The target was a DUF4440 domain-containing protein from Polynucleobacter.

Target sequence: MAANQNDIEVEAELLERQSVQYIQEQNWDALEAMLDPACQFIAKSGSYDRTSAMKLMKEMNLGPVEFKDFKVTQAGDNLIVSFCIAAIEYRDGTQLSPQFSPRLSVWKTQNGQRKCIAYADLIAS

Starting minibinder: DSDREIFRELLRAALRFVRYLRRIVEREAEENGGNDEEYRERMRAVQRLENEIVYAAQALLRYLRNQ

Backbone model:
């Protein structure tokens, strides 16, 4: 059943924000529960399945972030989400560049739940 | 449904308020020569507020779906 555009925009933003919050809080059980077992991730550093992506995220030590420019479309049972994110600081106080970089993700519906099946870290050239 | 519309508007306003607070923290750091520890602590406080808003919003969204 398709939801209206305003509803899927809110749902998508909350999904993205909550997944990052689990990383910040090092709540790995909750983060892994948001990922489909078949999910694929791609970043500048390479491609990852769920297990290797979890290992990478556990090493991030992520601090404050900022989001912007959420865009969402629905394609069947999938939400396709794009947005920009900037990491302001790692938790150990190492400051990152606050440059926004784009992300693309796909969330499928399975048993009434949204699970991330694809995630791309699209670093601007 | 009007409850979901009210929820969306309140969430947007709350996140806008957080973004405003972040800009104030950034502005004060620039004016005071960038005290790294005070700036970092204030930015973490803004992030904690944002996190609580998102957790509450997720809980409320689940409640509204089950009505």
């Amino acid at each position: 059943m398709a939801a209206n555009q305003n509803d899927i925009e809110v749902e998508a933003e909350l999904l993205e924000r909550q997944s990052v919050q689990y990383i910040q809080e090092q709540n790995w059980d909750a983060l892994e529960a948001m990922l489909d077992p078949a999910c694929q991730f791609i970043a500048k550093s390479g491609s990852y399945d769920r297990t290797s992506a979890m290992k990478l995220m556990k090493e991030m030590n992520l601090g404050p972030v900022e989001f912007k420019d959420f865009k969402v479309t629905q394609a069947g049972d999938n939400l396709i989400v794009s947005f920009c994110i900037a990491a302001i600081e790692y938790r150990d106080g190492t400051q990152l560049s606050p440059q926004f970089s784009p992300r693309l993700s796909v969330w499928k519906t399975q048993n009434g739940q949204r699970k991330c099946i694809a995630y791309a870290d699209l670093i601007a050239s | 449904d009007s409850d979901r519309e009210i929820f969306r508007e309140l969430l947007r306003a709350a996140l806008r308020f957080v973004r405003y607070l972040r800009r104030i923290v950034e502005r004060e750091a620039e004016e005071n020569g960038g005290n790294d520890e005070e700036y970092r602590e204030r930015m973490r406080a803004v992030q904690r507020l944002e996190n609580e808003i998102v957790y509450a919003a997720q809980a409320l969204l689940r409640y509204l779906r089950n009505q």

All structures were computed, and the effect of each sequence change was inferred from those predictions rather than measured.

The first round changed Y to R at position 55, in the binder's second helix, where the tyrosine only grazed target Q21. Predicted affinity decreased sharply, and the starting sequence remained the working design. The variant could not be placed on the target with confidence. So faint a contact does not explain the loss, although the ring may have supported the binder's own fold.

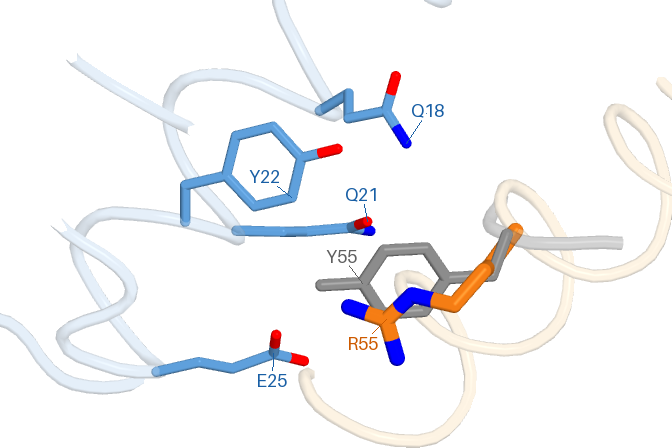
Y to R at position 55, overlaid on the earlier pose near target Q18, Q21, Y22 and E25, with the old side chain gray, the new one orange and target residues blue. The close-ups each come from a single predicted structure, whose polar contacts are dashed; some don't hold up in repeat predictions, and the text doesn't count them.

Round 2 substituted Q to M at position 58, also in the second helix. The glutamine had rested against target L14 and Q18, hydrogen bonding to the L14 backbone and to Q18. The variant ranked higher and became the working design. Methionine gave up the hydrogen bonds but packed against target L14, L15 and Q18, suggesting that a flexible nonpolar chain suited this leucine patch better than an amide.

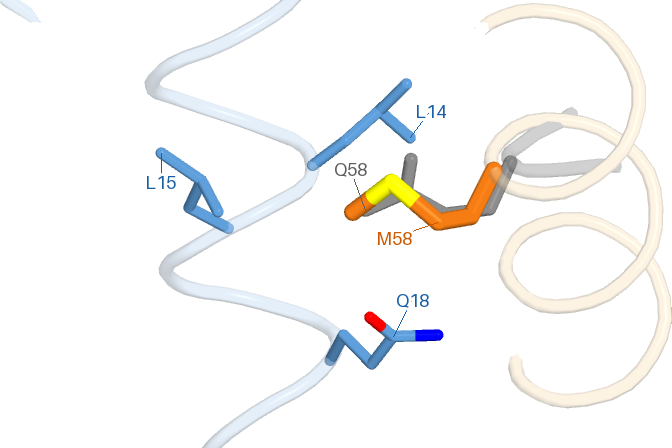
Q to M at position 58, with target L14, L15 and Q18.

Round 3 made three substitutions in the first helix: D to A at position 3, L to F at 15 and I to R at 24. Only the leucine had a steady target contact, with R17. Predicted affinity increased, and all three were carried forward. Binder F15 spread across target E13, L14 and R17, while binder M58 lost touch with target L15. The broad ring was a plausible contributor, since A3 and R24 stayed clear of the target, but its effect was not isolated.

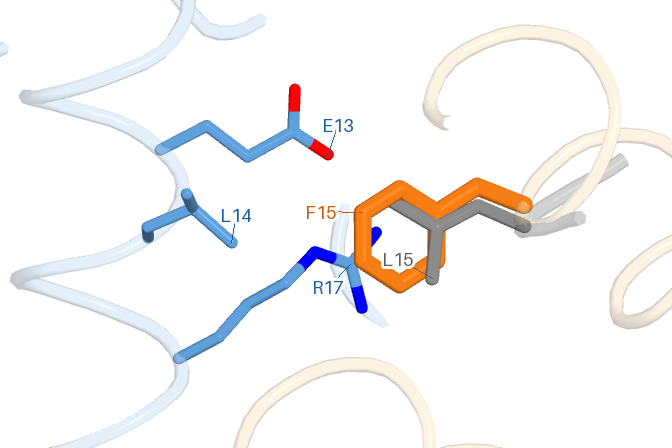
L to F at position 15, with target E13, L14 and R17.

Round 4 combined R to E at position 23, R to E at 40 and I to V at 53. Binder R23 had formed a salt bridge with target E66, R40 had leaned on target E89, and I53 had no lasting contact. This design ranked far lower. None of the new residues engaged the target, and binder Q47 lost its hydrogen bond to the target V65 backbone. Putting negative charges near target glutamates probably contributed.

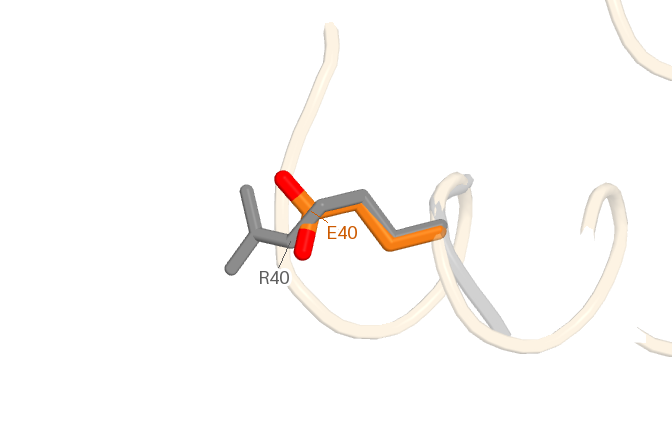
R to E at position 40, with the old binder overlaid on the new pose and no target residue near enough to draw.

In round 5, the sole substitution was M to E at position 43, where the second helix had packed against target loop residues P64 and I88. Predicted affinity decreased. The glutamate kept P64 but lost I88, and binder R22 lost its salt bridge to target E66. A carboxylate was likely a poor partner for these nonpolar side chains.

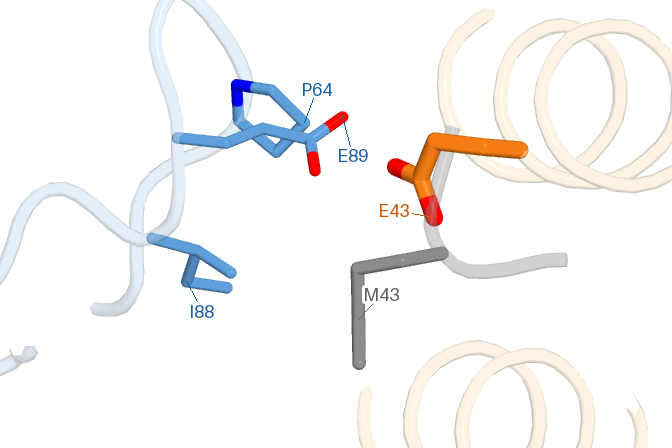
M to E at position 43, with target P64, I88 and E89.

Round 6 tried R to A at position 8, F to L at 15 and L to F at 61. Binder R8 had lain against target N6 and V10 and paired with D7, F15 had covered target E13, L14 and R17, and L61 had touched target E11. The ranking was essentially unchanged, so the working design stayed. Binder A8 barely reached the target and L15 kept only R17, but F61 spanned target V10, E11 and L14. Gains and losses may have cancelled.

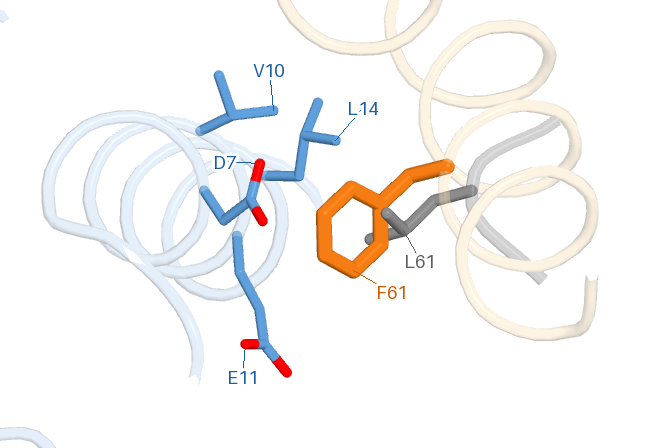
L to F at position 61, with target D7, V10, E11 and L14.

Round 7 changed R to M at position 44, A to K at 57 and R to A at 65. Binder R44 had contacted target P64 and formed a salt bridge with E89, A57 had sat against target L14, and R65 had paired with target E11, despite lying near the positive R114. Predicted affinity decreased steeply. The binder adopted a different pose, with M44 against target Q24 and P64, K57 against target V10 and A65 out of contact. Losing the salt bridges or crowding position 57 could have caused the shift.

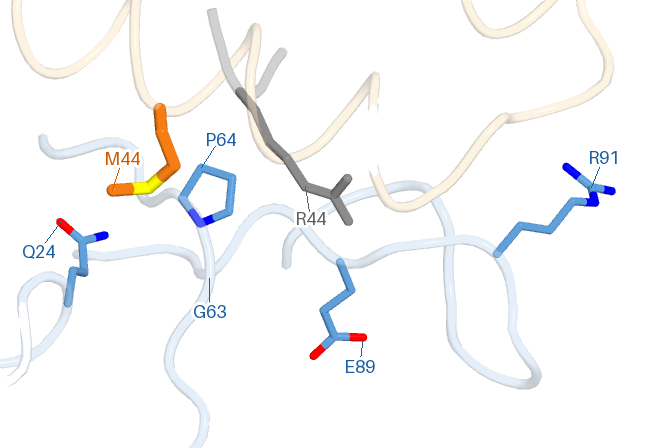
R to M at position 44, with target Q24, G63, P64, E89 and R91.

Round 8 brought Y to F at position 39, E to V at 50 and R to F at 65. The tyrosine had brushed target I88, while binder E50 and R65 had formed salt bridges with target R17 and E11, respectively. The variant ranked much lower. No reliable pose emerged, perhaps because nonpolar side chains could not replace those charge pairs.

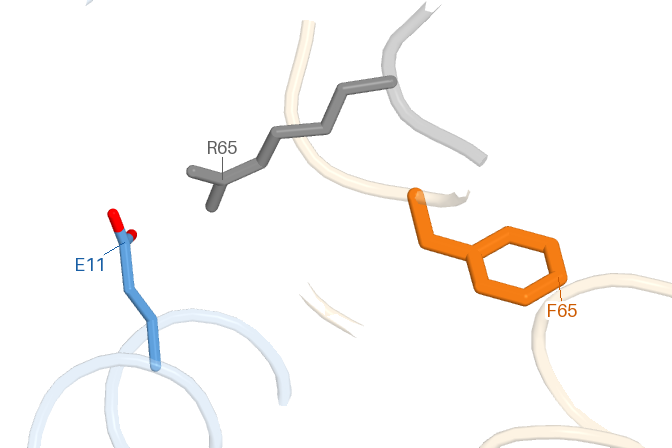
R to F at position 65, overlaid on the earlier pose beside target E11.

The substitutions in round 9 were F to L at position 7, R to E at 44 and M to R at 58. Binder F7 had skimmed target V10 and L14, R44 had engaged target P64 and E89, and M58 had packed on target L14 and Q18. Predicted affinity decreased. Binder L7 settled against target V10 and R58 retained the methionine's partners, but E44 had no steady contact. Repulsion from target E89 and a charge on the leucine patch were both possible costs.

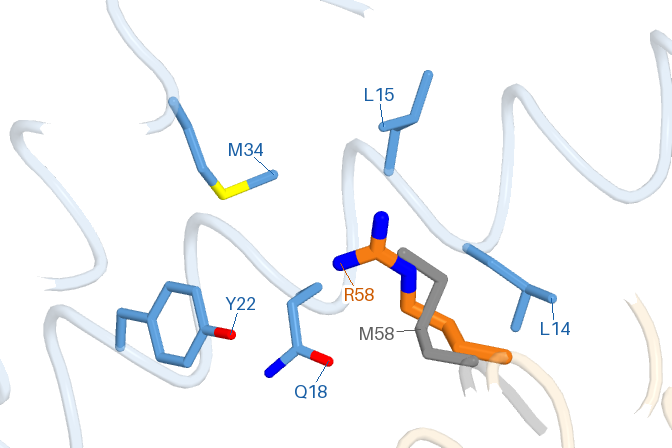
M to R at position 58, with target L14, L15, Q18, Y22 and M34.

Round 10 tested R to Y at position 8, E to D at 50 and L to I at 61. The old residues had contacted target N6, D7 and V10 from position 8, R17 from 50 and E11 from 61. The design ranked far below the working one. Yet binder Y8 kept the same neighbors and hydrogen bonded to target D7, and D50 still paired with target R17, while I61 only grazed target V10 and L14. These contacts did not account for so large a drop, though aspartate and isoleucine generally favor helices less than the residues they replaced.

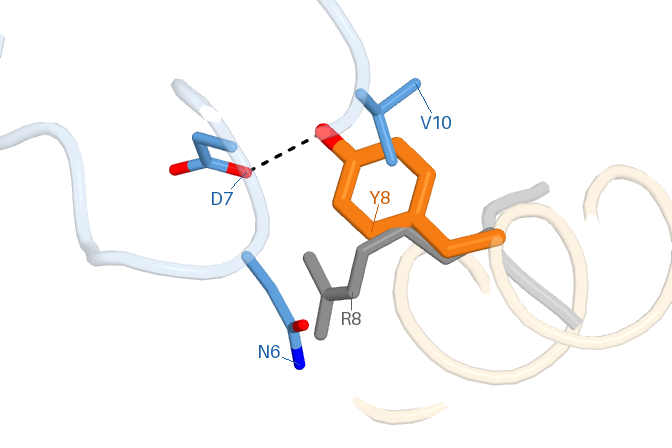
R to Y at position 8, with target N6, D7 and V10.

Round 11 made one substitution, R to V at position 40, whose arginine had rested on target E89. Predicted affinity held about level, and the arginine was retained. Valine hardly touched E89, so this contact appeared to contribute little.

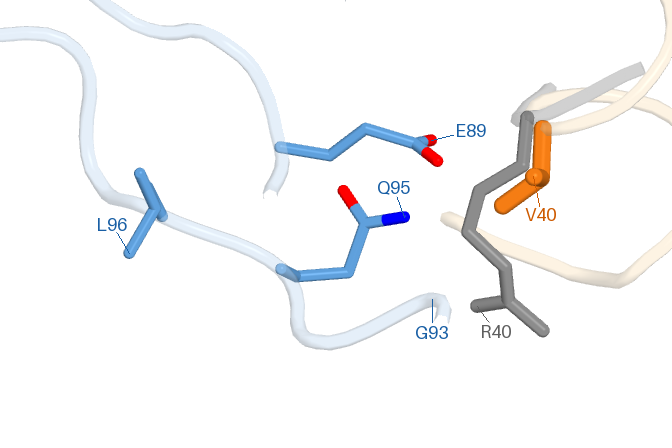
R to V at position 40, with target E89, G93, Q95 and L96.

Round 12 introduced F to H at position 7, E to F at 50 and A to F at 57. Binder F7 had lightly touched target V10 and L14, E50 had paired with target R17, and A57 had lain against target L14. Predicted affinity decreased greatly. The variant had no trustworthy pose. Loss of the partner for R17 and the added bulk were both candidate causes.

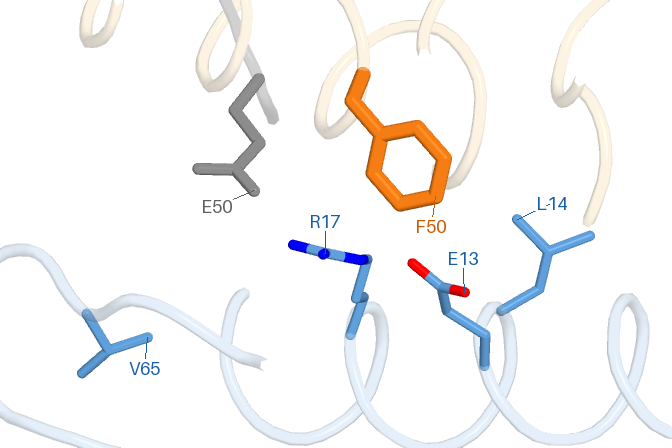
E to F at position 50, with target E13, L14, R17 and V65.

In round 13, the changes were Y to F at position 39, E to K at 50 and R to H at 65. These positions had supplied a faint contact with target I88 and the salt bridges to target R17 and E11. The variant ranked far lower. Its placement was again uncertain. Lysine would be expected to repel R17, and the shorter, mostly neutral histidine would be a weak partner for E11.

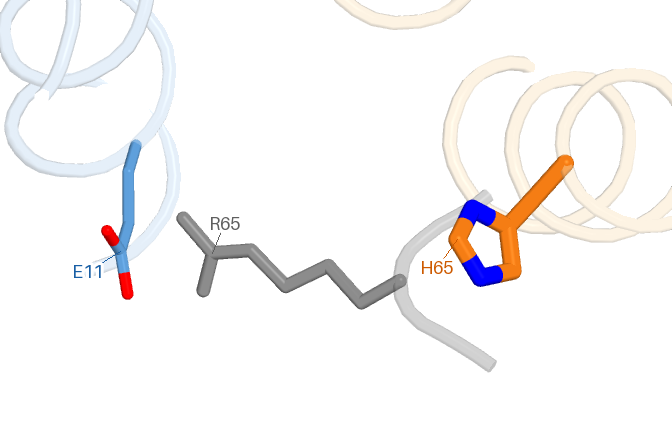
R to H at position 65, overlaid on the earlier pose beside target E11.

Round 14 joined R to M at position 8, Y to F at 39 and A to F at 57. Their predecessors had touched target N6, D7 and V10 from position 8, I88 faintly from 39, and L14 from 57. Predicted affinity decreased. Binder M8 kept target N6 and V10 without the D7 salt bridge, and both phenylalanines kept the existing contacts. The ring at 57 thus added bulk without finding new partners, although the cost could not be assigned to it alone.

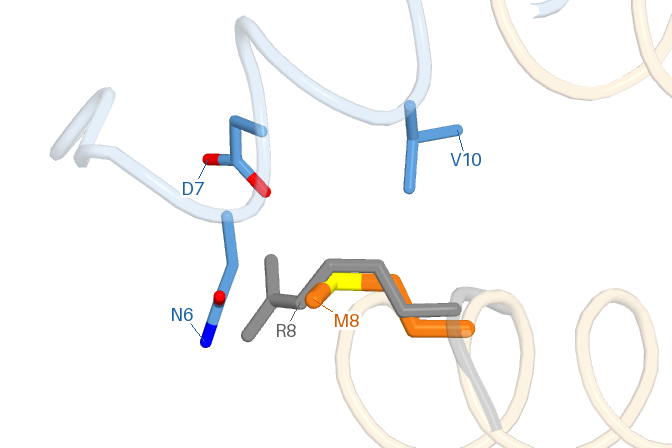
R to M at position 8, with target N6, D7 and V10.

Round 15 substituted L to V at position 11, R to E at 23 and R to E at 44. The leucine had packed against target L14, and the arginines had paired with target E66 and E89, respectively. This combination ranked much lower. Binder V11 scarcely reached target V10 and L14, E23 had no steady contact, and E44 only brushed target P64. Thinner packing and charge repulsion probably added together.

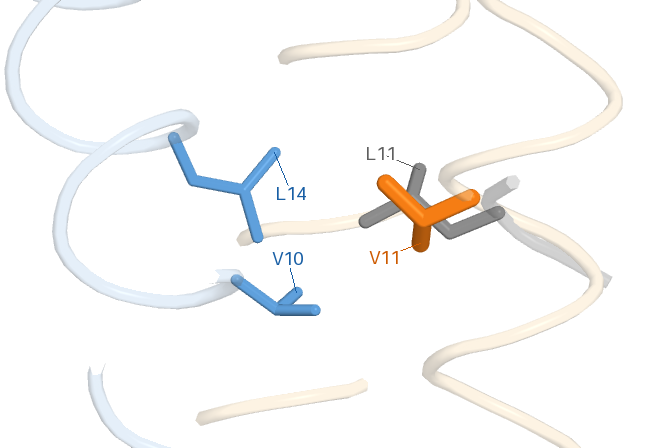
L to V at position 11, with target V10 and L14.

Round 16 tried R to M at position 23, V to I at 54 and R to Q at 65. The arginines had paired with target E66 and E11, and the valine had packed on target R17 and Q18. Predicted affinity decreased. Binder I54 extended to target Q21, Q65 hydrogen bonded to target E11, and binder R62 took up a salt bridge with E11, but M23 made no lasting contact. The new interactions apparently did not make up for the original charge pairs.

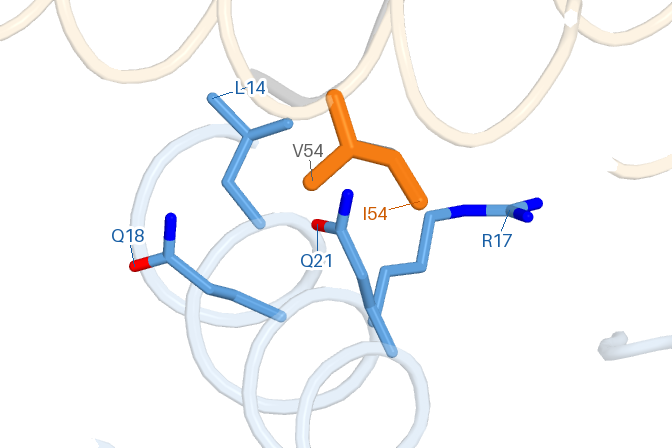
V to I at position 54, with target L14, R17, Q18 and Q21.

Round 17 changed only R to N at position 8, where the arginine had contacted target N6 and V10 and paired with D7. The variant ranked about level and was not adopted. Asparagine hydrogen bonded to D7 and still touched V10, while binder R12 gained a salt bridge to target E9. The original charge pair therefore seemed replaceable.

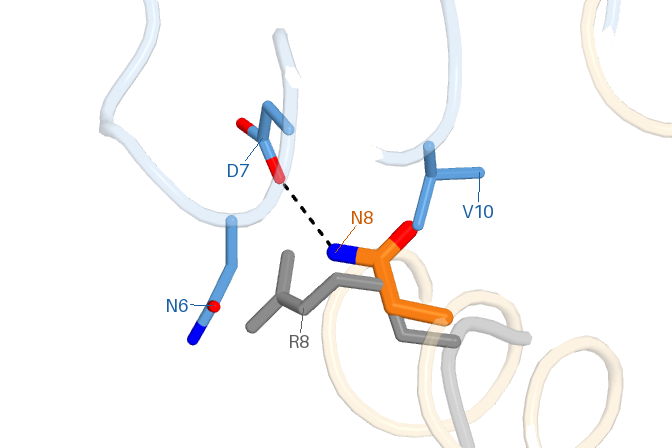
R to N at position 8, with target N6, D7 and V10.

Round 18 combined R to D at position 22, R to H at 40 and E to M at 50. Binder R22 had paired with target E66, R40 had touched target E89, and E50 had paired with target R17. Predicted affinity decreased sharply. No confident placement was found. An acid facing E66 and the loss of the partner for R17 were the likelier causes, since position 40 had tolerated valine.

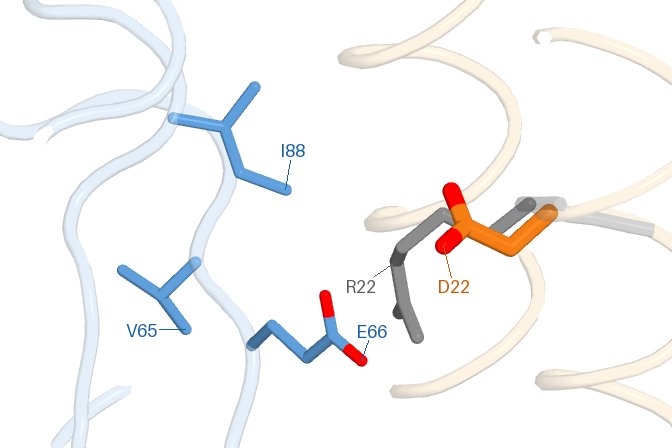
R to D at position 22, overlaid on the earlier pose near target V65, E66 and I88.

The best design overall was the one from round 3, carrying D to A at position 3, L to F at 15, I to R at 24 and Q to M at 58. It ranked far higher than the start, and its interface was predicted with confidence.

Final sequence: DSAREIFRELLRAAFRFVRYLRRRVEREAEENGGNDEEYRERMRAVQRLENEIVYAAMALLRYLRNQ

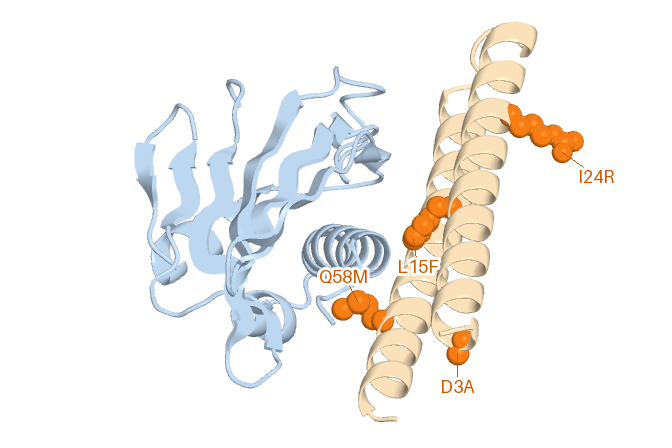
The final complex, with the target pale blue, the binder pale orange and the side chains that differ from the start as orange spheres.

The predictions favored nonpolar cover around target L14, supplied by binder L11, F15, A57 and M58, and on target P64 and I88, supplied by binder M43. Single substitutions supported methionine over glutamine at 58 and over glutamate at 43, and tyrosine over arginine at 55 despite its slight contact. Evidence for a ring at 15 and a small residue at 57 came only from combined changes.

Around that packing, the predictions favored complementary charges: binder R22 and R23 for target E66, R44 for E89, R65 for E11, and E50 for R17. Every variant that replaced E50 ranked far lower, even with aspartate, though each carried other substitutions. Binder Q47 and N51 added hydrogen bonds to the target V65 backbone and Q24, respectively, but were never varied, while positions 8 and 40 tolerated some replacements. The changes to avoid, on these predictions, were acids facing target E66 or E89, charge on the nonpolar patches, and bulk at position 57.